The starting design is a 71-residue helical minibinder that rests its second and third helices against FliM, a protein of the bacterial flagellar motor switch.

Target sequence: MNPHDELTALLQLFPQTEPLVESAEHVPAALVPDAFKRLLAHDHHMTVTMEEFFHCEVSVRVLEAKEQEGLYCRMILLESNETGQVVQFGIVRFNFEYVTEAVKEEILSRKIPLGRVLINHNVLRHIDLGAVLKIKVGPKMAEYFDVPVGMKTYGRLATIFCNGQPAVDLLEIATPLAQDVG

Starting design: SSGLTPEEEREYERILEILKRLIPELKDAEALEKLTPFLNKHKERYSEEEIEEAVRLKQRFKILLRKRRRR

Co-folded model of the target and the binder:
């Protein structure tokens, strides 16, 4: 599936009255500004990466959640515990078949970010980076990030493999404000 | 005593002055929550760079304001 079709499929999990993204373009990682490349073009969990980049702990806020075709799907924000700044928007599609019941229960509790759950449970995992995206934020996402509509940012499509199985499909979009954070 | 260092106090005052110059309709620090809706409504008044600067300054200012109010 090409990146544009994958992005569309994930966005359509949570239809909105106004678009979440105004536009999106698959781009080579080499053309991504350095700050966003550090955040997105890697094989690490976004929770840890965001915490290191912004020098803070982050918490998850679940905006919407549902089960579709046996998969748990949710739309989320990661927020700084120090400042309240939203640093990331995400859409997650999770196959609980590939994790333990303890991991499933903690993810469903909504208490801590997905990446932190997997780390805390020592899940054998790796991340496959599918694509990096140049994005102009739509009205709803602009509201979440507290930025004007149409502001540029970057995101990624990724898959987390747990115990060698494709457990999580991800859309992860960084705050447009990451550009000046060193 | 304040929750800000002297350097942070100077930064706080500088940011507020810049934002008031860019958006004279913002009278005080408490009006800053209206900055983003204002920019959405009046995008044509500003360059893309000015908008990005204003939003980044707002975020930094919110951090400083939170620190200033902590006891």
């Amino acid at each position: 599936m090409n990146p544009h079709d994958e992005l569309t499929a994930l966005l359509q999990l949570f239809p909105q009255t106004e678009p979440l993204v105004e536009s999106a373009e698959h781009v080579p990682a080499a053309l991504v500004p350095d700050a966003f490349k550090r955040l997105l073009a890697h094989d690490h969990h976004m929770t840890v990466t965001m915490e290191e980049f912004f020098h803070c702990e982050v918490s998850v806020r679940v905006l919407e959640a549902k089960e579709q075709e046996g998969l748990y799907c949710r739309m989320i924000l990661l927020e700084s515990n120090e400042t309240g700044q939203v640093v990331q928007f995400g859409i997650v599609r999770f196959n609980f078949e590939y994790v333990t019941e303890a991991v499933k229960e903690e993810i469903l509790s909504r208490k801590i970010p997905l990446g932190r759950v997997l780390i805390n449970h020592n899940v054998l995992r790796h991340i496959d980076l599918g694509a990096v995206l140049k994005i102009k934020v739509g009205p709803k996402m602009a509201e979440y990030f507290d930025v004007p509509v149409g502001m540029k940012t970057y995101g990624r499509l990724a898959t987390i493999f747990c115990n060698g199985q494709p457990a999580v499909d991800l859309l992860e979009i960084a705050t447009p404000l990451a550009q000046d954070v060193g | 005593s304040s929750g800000l260092t002297p350097e942070e106090e100077r930064e706080y005052e500088r940011i507020l002055e810049i934002l008031k110059r860019l958006i004279p309709e913002l009278k005080d620090a408490e009006a800053l929550e209206k900055l983003t809706p204002f920019l959405n409504k009046h995008k044509e008044r500003y360059s893309e760079e000015e908008i990005e600067e204003a939003v980044r300054l707002k975020q930094r200012f919110k951090i400083l304001l939170r620190k200033r109010r902590r006891r």

However plausible they look, all structures and binding effects here are computed, not measured.

The binder's Thr36, Leu39, Asn40 and Lys43, on helix 2, line a target loop running from Asp146 to Val149. From helix 3, Ile51 and Val55 lean on that loop's Pro148, while Lys58 and Lys62 form salt bridges with Asp146. Helix 3 also reaches the target's Thr83, Leu177 and Asp180. Throughout, residues numbered up to 71 are the binder's, and higher numbers are the target's.

Problem: Thr36 hydrogen-bonds to Asp146 and lies against Val147 and Pro148, while Lys58 pairs with Asp146. What do T36I and K58Y do together?

Solution: They are predicted to boost binding greatly, and this design becomes the baseline. Ile36 rests on all three loop residues, Tyr58 only grazes Asp146, and Gln59 gains a hydrogen bond to the Asp146 backbone. A more hydrophobic cover may suit this loop, though neither mutation can be credited alone.

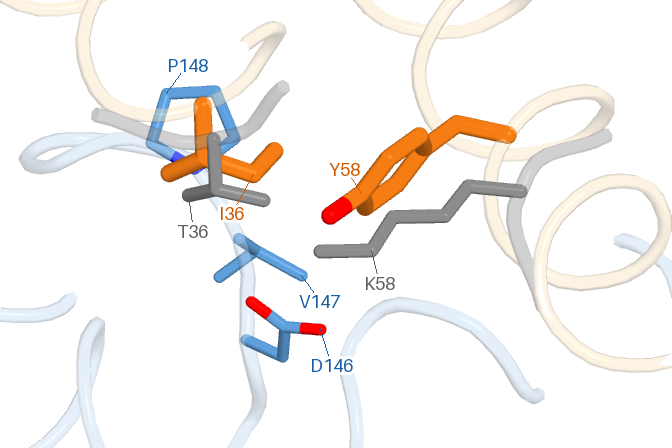
T36I and K58Y beside Asp146, Val147 and Pro148, with old side chains in gray, new ones in orange and target residues in blue. Dashes in these pictures mark polar contacts in a single prediction; some don't hold up in repeat predictions, and the text doesn't count them.

Problem: Ile23, in a binder loop, has no lasting target contact. Gln59, on helix 3, hydrogen-bonds to Gln85 and the Asp146 backbone and touches Leu177. How do I23F and Q59R fare?

Solution: The design is a better predicted binder, and both mutations are kept. Arg59 hydrogen-bonds to Thr175 and the backbones of Phe145 and Pro176, and Tyr58 now bonds to Asp146. Arginine's reach and multiple donors plausibly help, although Phe23, still off the interface, could contribute indirectly.

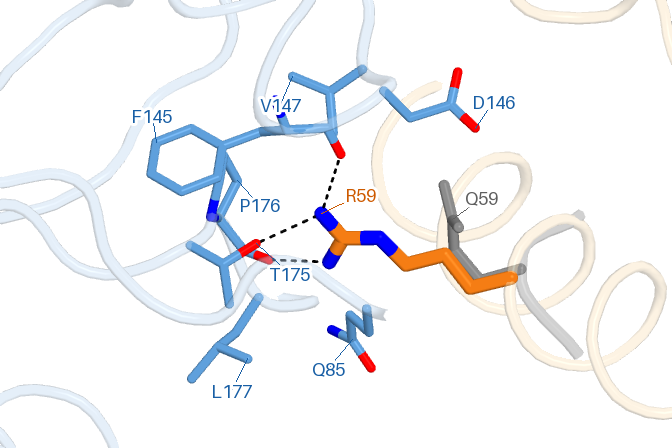
Q59R among target residues including Gln85, Phe145, Thr175 and Pro176.

Problem: Tyr58 lies against Asp146 and hydrogen-bonds to it. What happens with Y58R?

Solution: The mutation is predicted to be neutral, so tyrosine stays. Arg58 forms a salt bridge with Asp146, apparently a fair trade for tyrosine's hydrogen bond and packing.

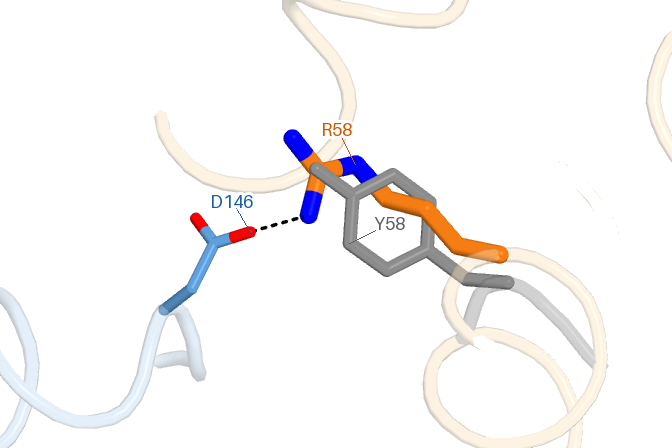
Y58R next to the target's Asp146.

Problem: Asn40, on helix 2, touches Pro148 and hydrogen-bonds to the Val149 backbone. What does N40Y do?

Solution: It is predicted to diminish binding sharply. Tyr40 leans on Val149, but the hydrogen bonds from positions 40 and 43 to that backbone both disappear. A bulky ring seems a poor substitute for a small, well-placed amide.

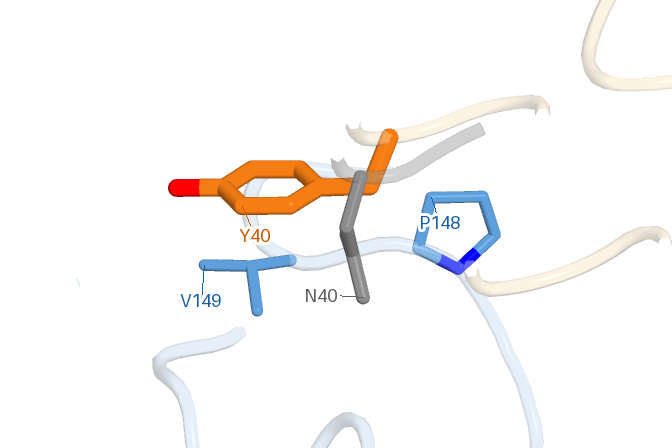
N40Y beside the target's Pro148 and Val149.

Problem: Arg59 bonds to Phe145, Thr175 and Pro176, and Ile63, a turn further along, rests on Thr83. What about R59Y with I63H?

Solution: This is a far poorer predicted binder. Tyr59 bonds to Asp146 and touches Leu177 instead, while His63 has no stable contact. The cost could come from losing arginine's network, isoleucine's packing or both.

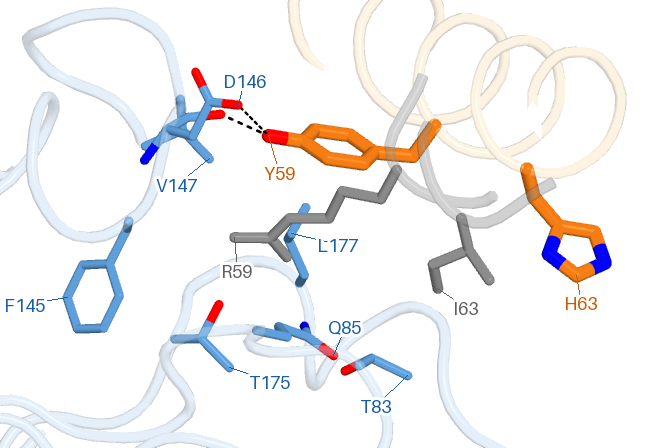
R59Y and I63H with target residues including Thr83, Asp146, Thr175 and Leu177.

Problem: Ile36 covers Asp146, Val147 and Pro148, and Tyr58 bonds to Asp146. How does I36R combine with Y58R?

Solution: The pair is predicted to be deleterious. Both arginines form salt bridges with Asp146, and Arg36 reaches Glu143 but leaves Pro148. Since Y58R alone is neutral, suspicion falls on I36R, which may uncover the proline or crowd positive charge around one aspartate.

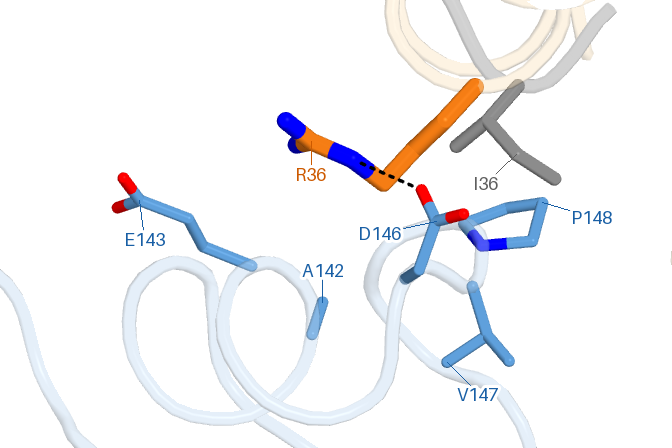
I36R near the target's Glu143, Asp146, Val147 and Pro148.

Problem: Ile36 sits on the target loop, while Ile51, on helix 3, only brushes Pro148. What follows from I36M and I51F?

Solution: Predicted binding is greatly diminished. Met36 touches the same three residues as isoleucine, and Phe51 finds no consistent partner. These small contact changes do not explain so large a drop.

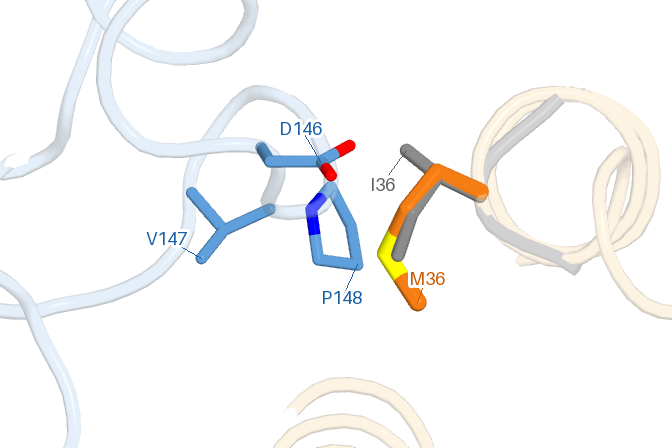
I36M against the target's Asp146, Val147 and Pro148.

Problem: Leu16, on helix 1, makes no sustained contact with the target. What is the effect of L16I?

Solution: It is predicted to be beneficial and joins the baseline. Ile16 also stays off the target, but Arg56 gains a salt bridge with Asp180 and Ile63 reaches Gln85, while a few contacts lapse, including Arg59's bond to Phe145. A subtle shift in how the helices pack may be responsible.

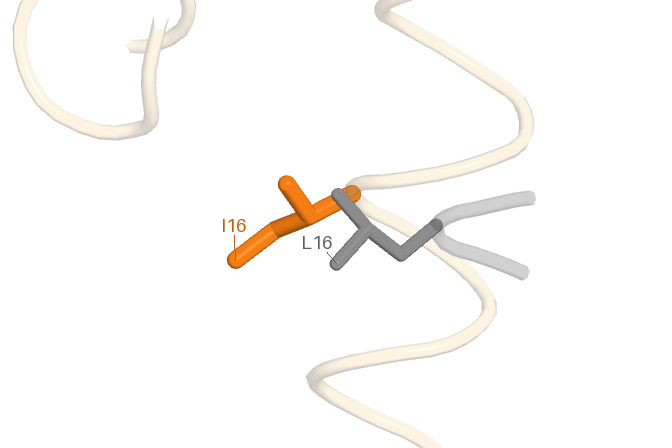
L16I, with no target residue near enough to be drawn.

Problem: Asn40 bonds to the Val149 backbone, and Val55 nestles among Pro148, Met151 and Leu177. How do N40I and V55I fare?

Solution: They are predicted to be strongly deleterious, and the binder can no longer be placed reliably on the target. Isoleucine cannot make asparagine's side-chain hydrogen bond and may be too large at position 55, but the two effects cannot be separated.

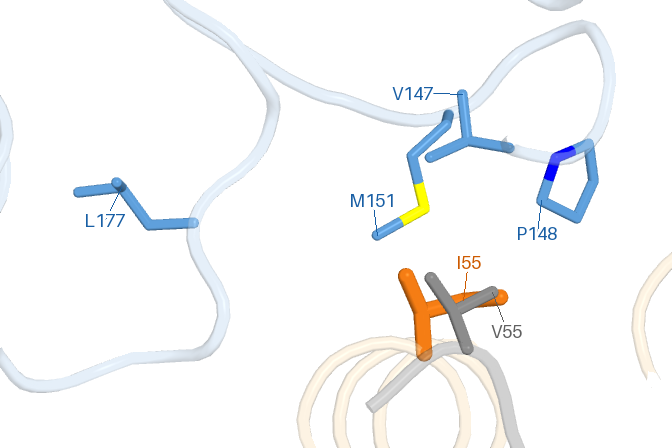
V55I with the target's Val147, Pro148, Met151 and Leu177.

Problem: In the current baseline, Lys43 just skims Val149 and Ile51 rests on Pro148. What do K43Y and I51L bring?

Solution: The result is a much poorer predicted binder. Tyr43 holds no contact, Leu51 trades Pro148 for a faint touch on Met151, and Glu52 and Val55 both lose Leu177. Helix 3 may be seated less well, through either mutation.

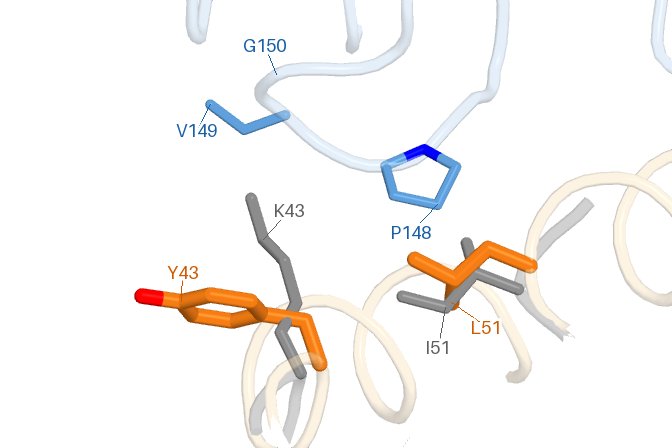
I51L and K43Y near the target's Pro148, Val149 and Gly150.

Problem: Lys62, on helix 3, forms a salt bridge with Asp146. What does K62R change?

Solution: It is predicted to diminish binding. Arg62 keeps the charge but loses the salt bridge, suggesting that lysine's shape fits this spot better.

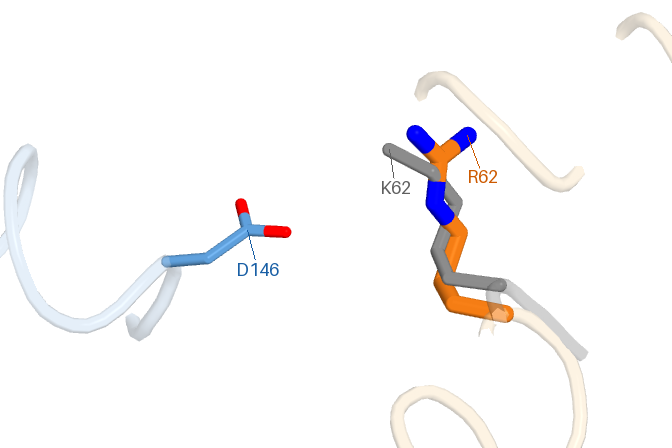
K62R and the target's Asp146.

Problem: Leu39, on helix 2, presses against Pro148, and Tyr58 bonds to Asp146. What happens with L39E and Y58K?

Solution: Predicted binding falls steeply, and the binder's position becomes uncertain. Placing a carboxylate against a nonpolar proline ring is probably costly, though losing the tyrosine may also matter.

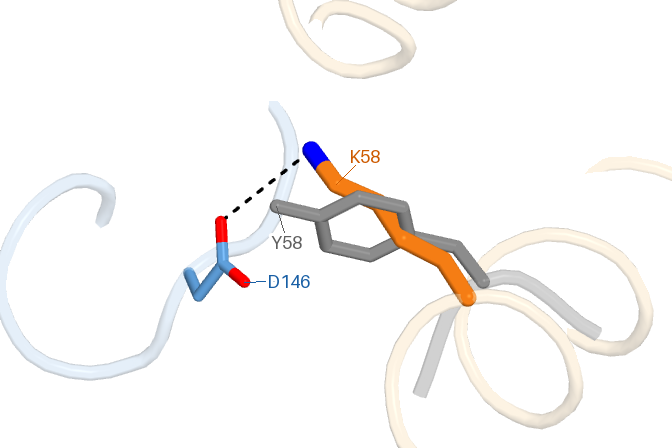
Y58K beside the target's Asp146.

Problem: Lys43, on helix 2, makes only glancing contact with Val149. How does K43Q compare?

Solution: It is predicted to be highly deleterious. Gln43 actually gains packing with Pro148 and a hydrogen bond to the Val149 backbone, but helix 3 loses some packing with Leu177 and Asp180. The local gain may come at the expense of the wider fit, or the lost charge may matter.

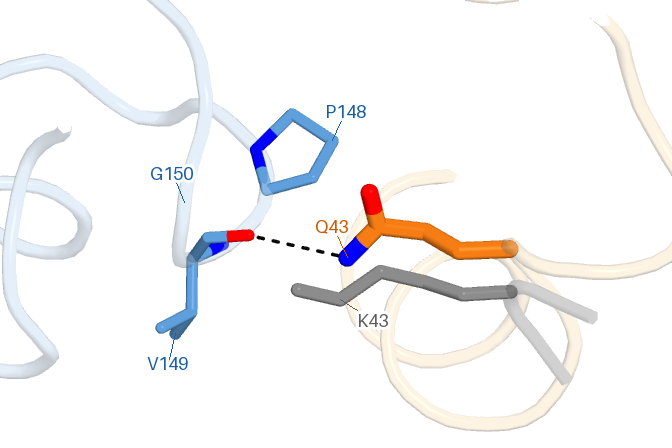
K43Q alongside the target's Pro148, Val149 and Gly150.

Problem: What if the same lysine, at the edge of Val149, turns hydrophobic through K43I?

Solution: The design is a poorer predicted binder than the baseline. Ile43 merely grazes Pro148, so the contacts offer little explanation. Every replacement tried here removes a positive charge, which could be useful near this acidic target.

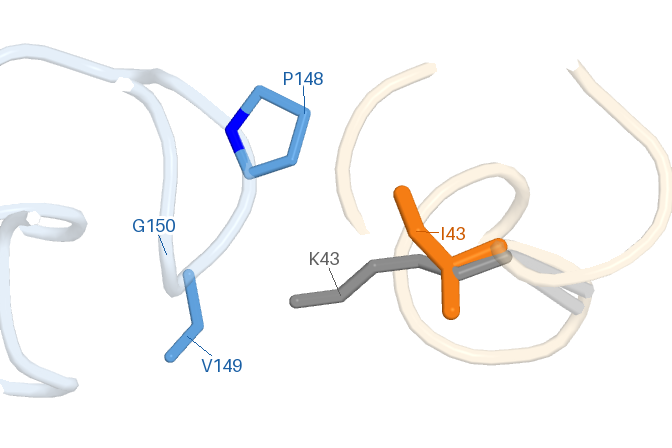
K43I near the target's Pro148, Val149 and Gly150.

Problem: Tyr58 both touches and hydrogen-bonds to Asp146. What does removing its hydroxyl with Y58F do?

Solution: The mutation is predicted to diminish binding. Phe58 loses the hydrogen bond and hardly reaches Asp146. As arginine is tolerated here, a polar link to the aspartate seems to matter more than the ring.

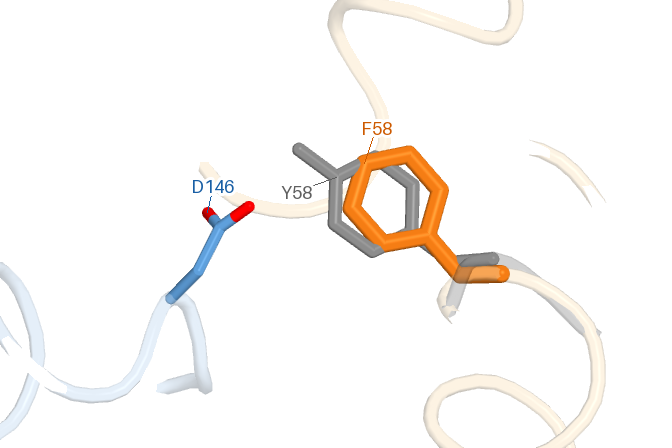
Y58F next to the target's Asp146.

The best design overall carries L16I, I23F, T36I, K58Y and Q59R. It is a far better predicted binder than the start, with a confidently modelled interface.

Final design: SSGLTPEEEREYERIIEILKRLFPELKDAEALEKLIPFLNKHKERYSEEEIEEAVRLYRRFKILLRKRRRR

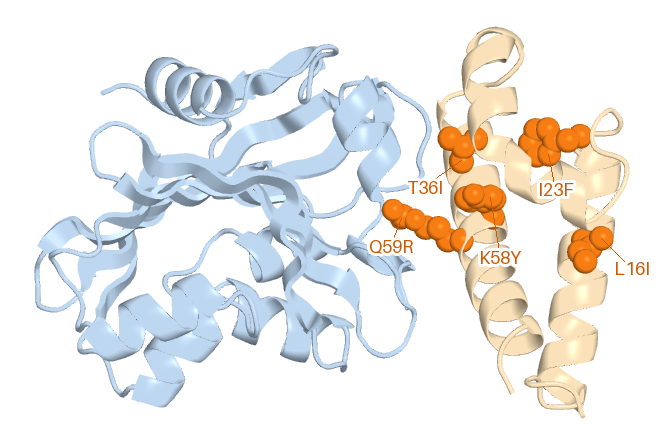
The final complex, with the target in pale blue, the binder in pale orange and the mutated side chains as orange spheres.

The predictions favor a binder that covers FliM's Pro148 with aliphatic side chains, here Ile36, Leu39, Ile51 and Val55. Around that patch they favor well-fitted polar groups: Asn40 for the Val149 backbone, tyrosine or arginine at 58 and lysine at 62 for Asp146, and Arg59 for Thr175 and the Pro176 backbone. At the edges, Glu48 pairs with Lys152, Arg56 pairs with Asp180, and Ile63 and Arg66 rest on Thr83.

They argue against replacing Lys43, despite its light contact, and against tyrosine at 40, phenylalanine at 58 or arginine at 62. Charge or extra bulk in the aliphatic patch also looks best avoided, although that evidence comes from paired mutations.